# Designing a minibinder for a Marinobacter metal-binding protein

The target is a metal-binding protein from Marinobacter.

Target sequence: MNHRIVRVRGRARRMLSAMAFVTAVLGSSAAVAAPVTVYKTATCGCCEAWVTHMRESGFEVAAKDVTQARLYEIKQAAGIGREAASCHTAFINDYVIEGHVPARDVRRVLADAPDGVRGLTVPGMPLSAPGMDVPGRSERYQVLALDGAGGTRVYATHGQR

Starting binder: DKEDILEMLRENIKWFEALAKGKKDKEELKKLEKKQFKKFMKVAENDEEAEKLVEKAHKKIMKIIKES

The two are predicted to dock like this:
Amino acid sequence: MNHRIVRVRGRARRMLSAMAFVTAVLGSSAAVAAPVTVYKTATCGCCEAWVTHMRESGFEVAAKDVTQARLYEIKQAAGIGREAASCHTAFINDYVIEGHVPARDVRRVLADAPDGVRGLTVPGMPLSAPGMDVPGRSERYQVLALDGAGGTRVYATHGQR
Amino acid sequence: DKEDILEMLRENIKWFEALAKGKKDKEELKKLEKKQFKKFMKVAENDEEAEKLVEKAHKKIMKIIKES
């Protein structure tokens, strides 16, 4: 048994295993989180907590401090009426994201791209929404979808009492 | 203006009310309010009426933390 046949087989199997491993790594292309731009006032702590929620969920976030007057102008330009408004206004791709919207709903609207939806809002500051941080309490709140005509409809309901 | 700072202070108070309901550690809440107080005092800089509103809100938040 002086032939190199056995050693060639052993080396060939190791090479095939290494090539399979490299192929698997290349198939794991980076999941690119869409960038989020957030406009808020410098003093909004719950806005900062929401930014943290989005970052921990894998989003790249650029938070920009603006005056309250500038924030109102941004909301008006985005078609956010008083009843749909919250403490901060964010943008991702072609969507406006108003207030304490859960990252899972942002991901879902990006993936589904539903007809006639231009954004999501959680009006006000519901205590159970992300960034308000009331653990162990599940007060009900809704995420609303914004249409292009200033109307809203329920997109998701969160929280159980 | 005065109405803008009142809105920002109401938002901050509501946030601390939520954190206190969540039983966040009192020492961590005090540290967080110290940071928030500095931010608000910078916004209110050179405006005596705004500074008084910020101080009043600080006292209310410290009471919320104490009673949590």
């Amino acid at each position: 048994m002086n032939h190199r046949i056995v050693r060639v087989r052993g080396r060939a199997r190791r090479m095939l295993s290494a090539m399979a491993f490299v192929t698997a790594v290349l198939g794991s292309s980076a999941a690119v989180a869409a960038p989020v731009t957030v406009y808020k006032t410098a003093t909004c702590g719950c806005c900062e907590a929401w930014v943290t929620h989005m970052r921990e969920s894998g989003f790249e976030v650029a938070a920009k401090d603006v005056t309250q007057a500038r924030l109102y102008e941004i909301k008006q330009a985005a078609g956010i009426g008083r009843e749909a408004a919250s403490c901060h206004t964010a943008f991702i791709n072609d969507y406006v994201i108003e207030g304490h919207v859960p990252a899972r709903d942002v991901r879902r609207v990006l993936a589904d791209a539903p007809d006639g939806v231009r954004g999501l809002t959680v009006p006000g500051m519901p205590l159970s929404a992300p960034g308000m941080d009331v653990p162990g309490r599940s007060e009900r709140y809704q995420v609303l979808a914004l249409d292009g005509a200033g109307g809203t409809r329920v997109y998701a309901t969160h929280g159980q009492r | 203006d005065k109405e803008d700072i009142l809105e920002m202070l109401r938002e901050n108070i509501k946030w601390f009310e939520a954190l206190a309901k969540g039983k966040k550690d009192k020492e961590e809440l005090k540290k967080l309010e110290k940071k928030q107080f500095k931010k608000f005092m910078k916004v209110a800089e050179n405006d005596e009426e705004a500074e008084k509103l910020v101080e009043k809100a600080h006292k209310k938040i410290m009471k919320i933390i104490k009673e949590s």

Nothing here was tested in an assay: all structures and effects on binding are a model's predictions.

## Helix 1 and its neighbour K39

What happens if the binder takes K14V in helix 1 and K39Y in helix 2?

Result: The variant is predicted to bind far worse than the starting design. K14 originally lies against the target's M125, and K39 forms a salt bridge with the target's E48. Valine has less reach and tyrosine lacks the charge, so either could be responsible. The variant cannot be placed reliably on the target.

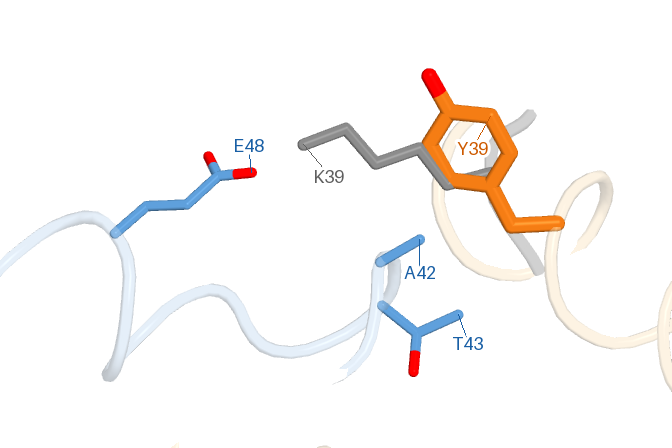
K39Y near target A42, T43 and E48, with the old side chain gray, the new one orange and target residues blue. Throughout, dashed lines are the polar contacts of just the one model drawn; the description keeps to bonds found in a majority of the models.

Can helix 1 accommodate W15I and A18I?

Result: The modelled interaction gets much weaker. W15 covers target G45, C46 and M132, while A18 only grazes L127, M132 and V134. No dependable complex emerges, but plausibly isoleucine is too small to replace the broad ring, too bulky to replace alanine, or both.

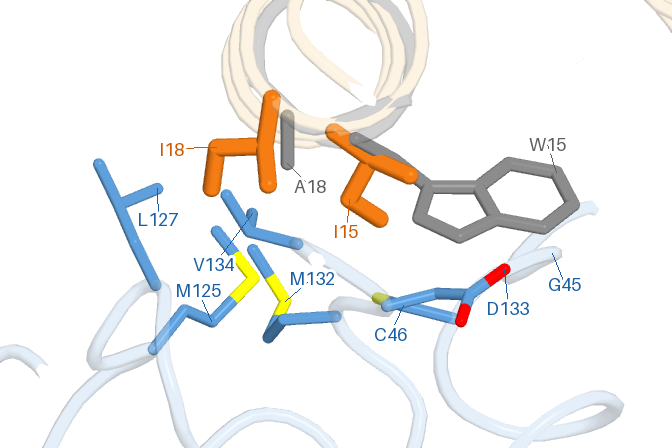
W15I and A18I, overlaid on the earlier pose, with target G45, C46, M125 and M132.

How do M8F and N12S fare together?

Result: They score far below the incumbent, the best design so far. M8 rests on target T41, and N12 brushes T43. A rigid ring may fit less easily than flexible methionine, though the uncertain binding position leaves the cause open.

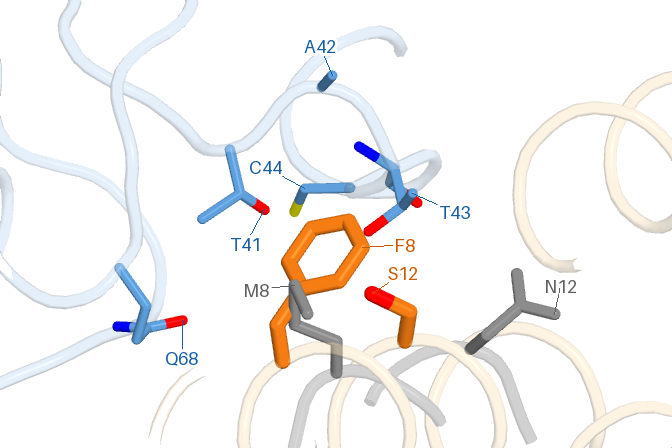
M8F and N12S, overlaid on the earlier pose, with target T41, T43 and Q68.

## The ends and middle of helix 1

What do D4L and G22R do at opposite ends of the helix?

Result: The score is about level, and the incumbent stays. D4 contacts target Q68, whereas leucine also reaches A69 and Y72. R22 leans on V134, which glycine hardly met, and the binder's M8 picks up Q68. More contact does not necessarily mean better predicted binding.

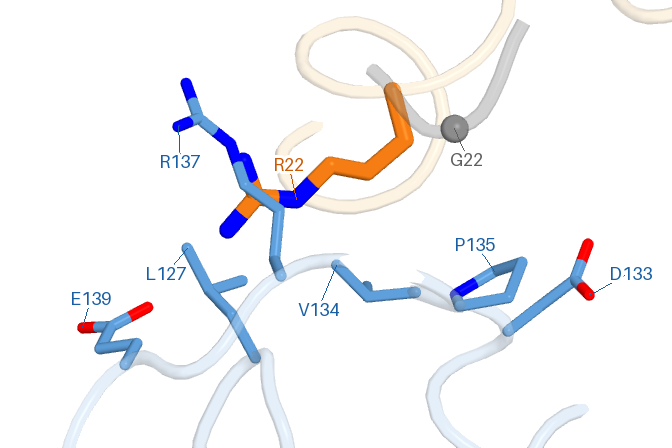
G22R near target D133, V134, P135 and R137.

What if K21 is trimmed by K21A?

Result: This is expected to enhance affinity, and the variant becomes the incumbent. Lysine lay against target L127, while alanine just skims R137. Lost contact does not explain the gain. Perhaps it helps to remove a long, positive side chain near a target arginine, and alanine also favors helices.

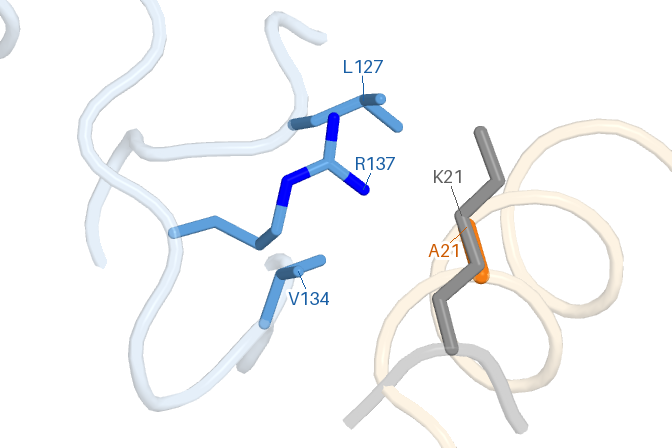
K21A with target L127, V134 and R137.

With A21 in place, how do E7K and E11L compare?

Result: The pair is far inferior by the score. E7 only grazes target Q68 and Y72 in the incumbent, and K7 hydrogen-bonds to Y72. L11 meets C87 and M125, just as E11 does. These contacts do not account for the drop, which might reflect the charge reversal at 7 or lost polarity at 11.

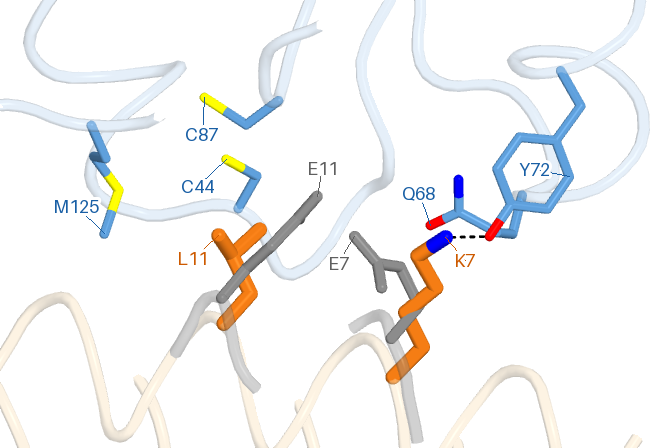
E7K and E11L with target Q68, Y72, C87 and M125.

What about two tyrosines, A21Y in helix 1 and F40Y in helix 2?

Result: The variant is predicted to bind worse. Y21 presses against target R137, which alanine only skimmed. Y40 keeps phenylalanine's contact with T43 and adds a hydrogen bond to it, and M8 now reaches T43 too. However, the binder's K24 loses a salt bridge to target D133, which may outweigh these additions.

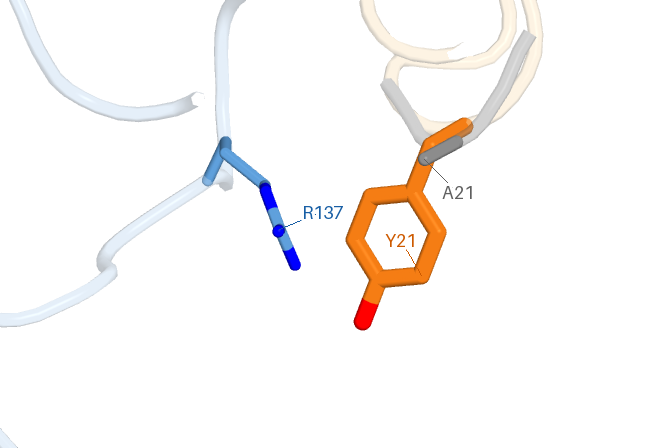
A21Y beside target R137.

How does helix 1 respond to E7D and L19E?

Result: It scores far below the incumbent, with no trustworthy placement on the target. Aspartate shortens a side chain that already makes little contact with Q68 and Y72. L19 sits against target D133, so glutamate there could bring like charges together, although neither mutation is tested alone.

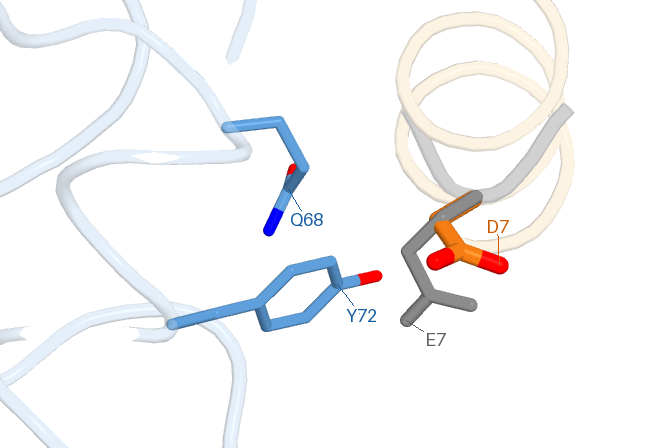
E7D, overlaid on the earlier pose, with target Q68 and Y72.

Do the conservative mutations E11Q and K14R make a difference?

Result: The modelled interaction gets stronger, and both are carried forward. Q11 keeps glutamate's contacts with target C87 and M125 without its charge. R14 still lies along M125, but also hydrogen-bonds to its backbone and reaches L127. Arginine's broad tip suits exposed loop carbonyls, though either mutation could supply the gain.

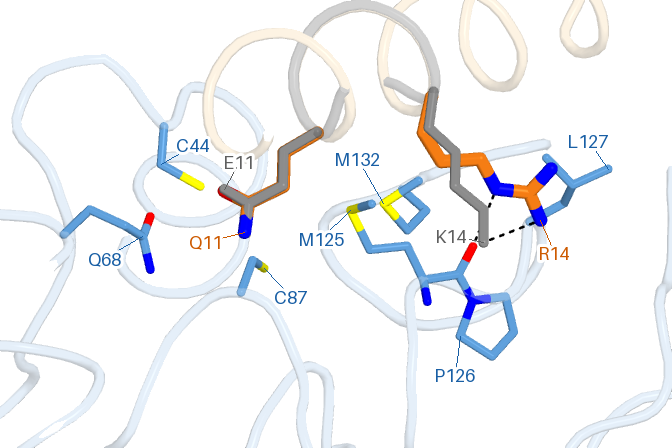
E11Q and K14R with target C87, M125, P126 and L127.

## Helix 3 and the contact with T43

What follows from E48K in the binder's helix 3?

Result: Predicted binding is essentially unchanged, so the mutation is not kept. Neither glutamate nor lysine has lasting contact with the target here, which probably explains why the reversed charge matters so little.

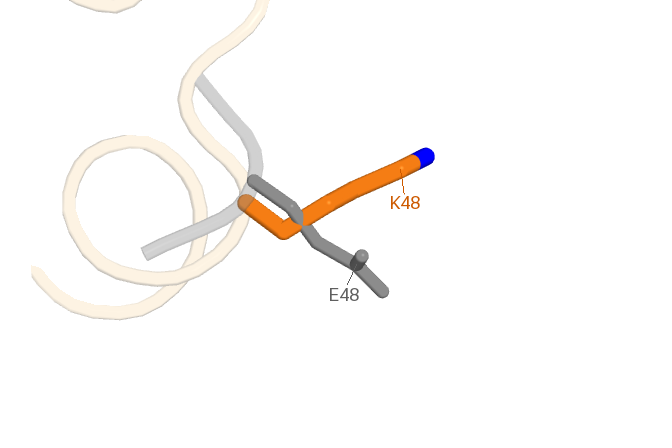
The binder's E48K, with no target residue close enough to be drawn.

What if F40Y is paired with R10Y in helix 1?

Result: This is expected to reduce affinity sharply. Y10 reaches target M125, where arginine had no persistent contact. Y40 again adds a hydrogen bond to T43, and W15 gains one to the backbone of G131. The contacts leave the loss unexplained. Both variants containing Y40 score lower, but each carries another mutation.

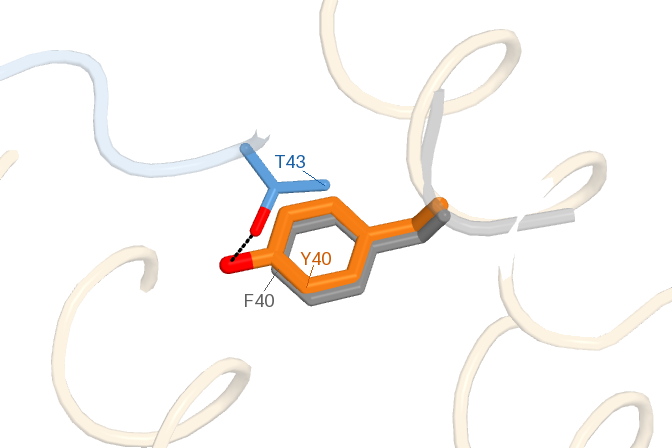
F40Y beside target T43.

How does F40L do on its own?

Result: It is inferior by the score. Leucine still touches target T43, but the binder's K39 loses its salt bridge to target E48, and M8 loses Q68 while E7 gains it. Phenylalanine's ring may therefore help position both helices, beyond making its own contact.

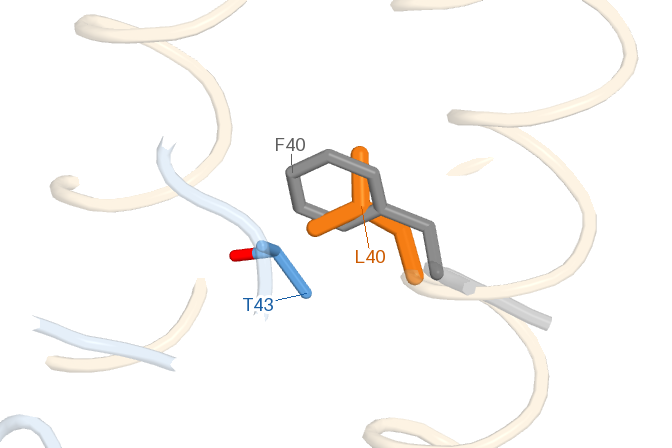
F40L beside target T43.

And what of D4E in helix 1 with F40V?

Result: The variant is predicted to bind much worse. E4 retains the contact with target Q68 and V40 that with T43, yet M8 comes away from both T41 and Q68. This fits the idea that shrinking position 40 unsettles the interface, though D4E may contribute.

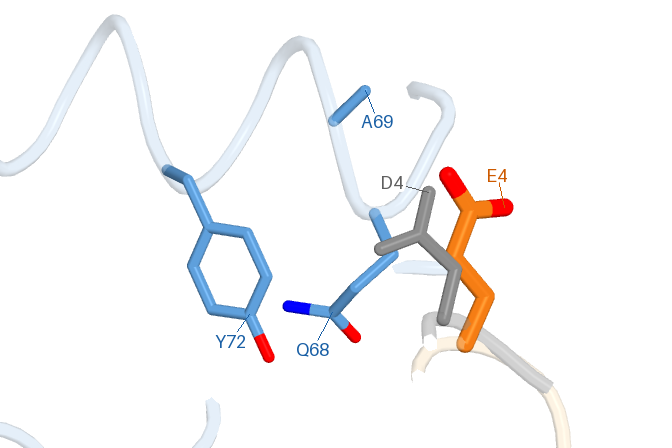
D4E with target Q68, A69 and Y72.

## Along the target's loop from M125 to R137

What happens when R14M accompanies K39Y?

Result: The modelled interaction becomes far weaker, and the binder's position is uncertain. Methionine could offer nonpolar contact with target M125 and L127, but cannot reproduce arginine's hydrogen bond to the M125 backbone. Tyrosine again removes the charge that pairs with target E48. Their separate costs remain unknown.

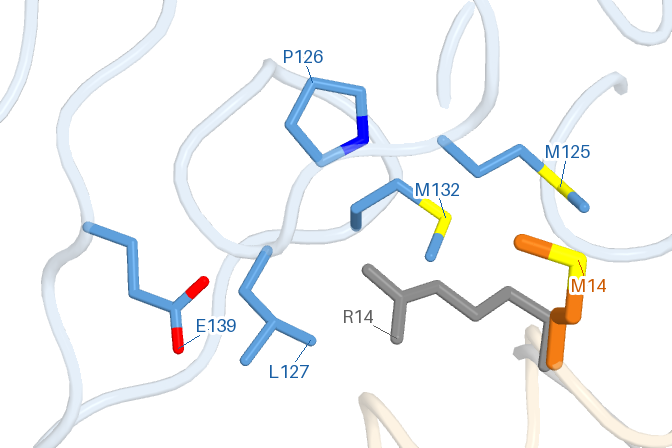
R14M with target M125, P126, L127 and M132.

How do F16M and A18S in helix 1 compare with the incumbent?

Result: They score above it, and both are kept. Position 16 makes no sustained target contact before or after. A18 simply rested against target M132, whereas S18 hydrogen-bonds to the M132 backbone and engages R137 through both side chain and backbone. W15 also gains a hydrogen bond to the backbone of G131. Serine's small, polar side chain is the likelier cause, but an indirect effect of M16 is possible.

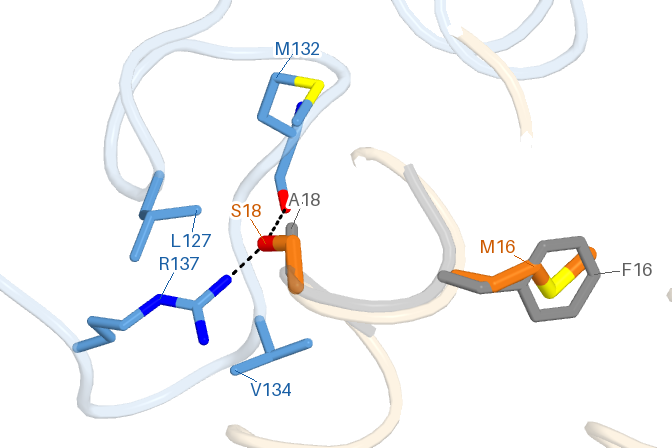
A18S and F16M with target L127, M132, V134 and R137.

Is there room in helix 1 for Q11F and G22Y?

Result: The pair is expected to reduce affinity greatly. Q11 sits against target C87 and M125, and G22 just brushes V134 and R137. Either ring might crowd its site, but there is no reliable complex to show this.

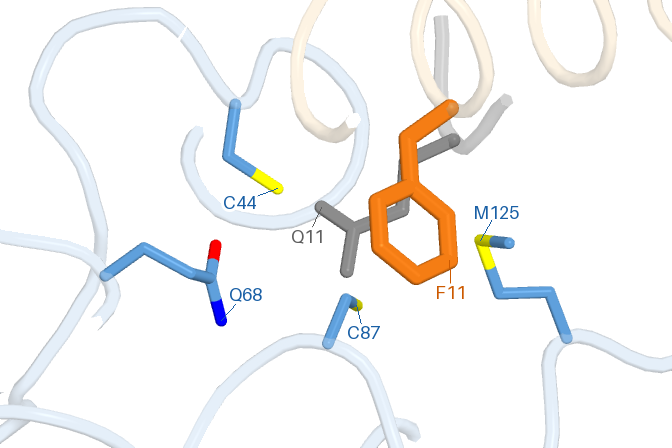
Q11F with target C44, Q68, C87 and M125.

What about S18R in helix 1 with F40W in helix 2?

Result: The variant scores far below the incumbent and finds no convincing fit. Arginine replaces the serine that bonds to target M132 and R137, and may both crowd the loop and repel R137. Tryptophan may also be too large beside T43.

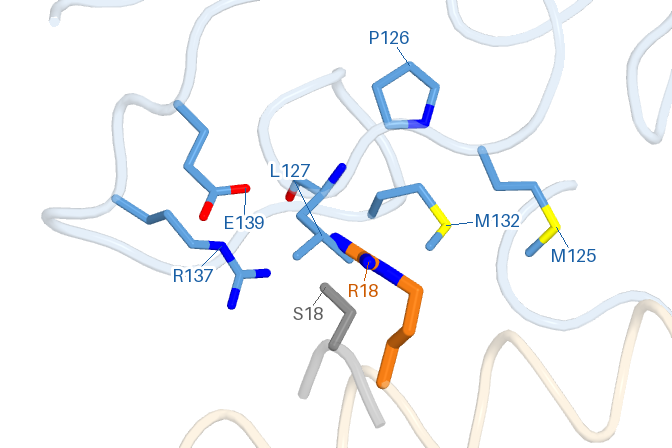
S18R, overlaid on the earlier pose, with target M125, L127, M132 and R137.

## What the target wants

The best design carries E11Q, K14R, F16M, A18S and K21A. It is predicted to bind far better than the start, with a confidently modelled interface.

Final binder: DKEDILEMLRQNIRWMESLAAGKKDKEELKKLEKKQFKKFMKVAENDEEAEKLVEKAHKKIMKIIKES

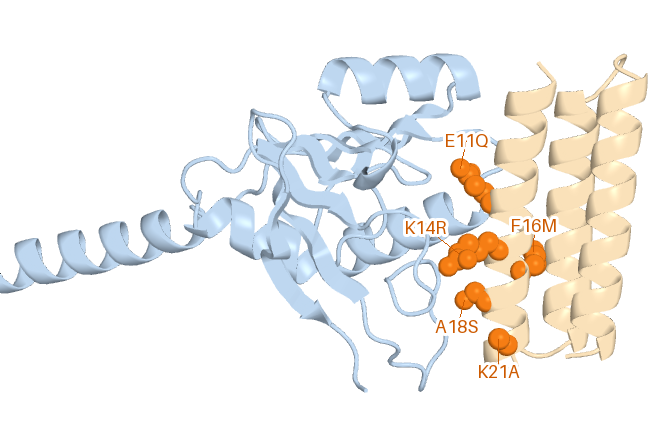
The whole final complex, with the target pale blue, the binder pale orange and side chains that differ from the start as orange spheres.

The predictions favor a first helix that combines close packing with hydrogen bonds to the target's loop backbone. That means neutral, polar Q11 against C87 and M125, long R14 bonding to M125, broad W15 covering G45 and C46 while bonding to G131, and small S18 linking M132 and R137. D4 and flexible M8 extend the interface to target Q68 and T41, and position 21 does best as alanine.

In helix 2, the favored design keeps Q36 bonded to the target's T43 backbone, positive K39 opposite target E48, and phenylalanine at 40 against T43. Every variant replacing F40 scores lower, although only leucine was tested alone.

On the more tentative evidence of paired mutations, the predictions disfavor bulky residues at binder position 18, nonpolar ones at 11 and 14, an acid at 19 near target D133, and loss of the charge at 39. They do not reward added contacts for their own sake.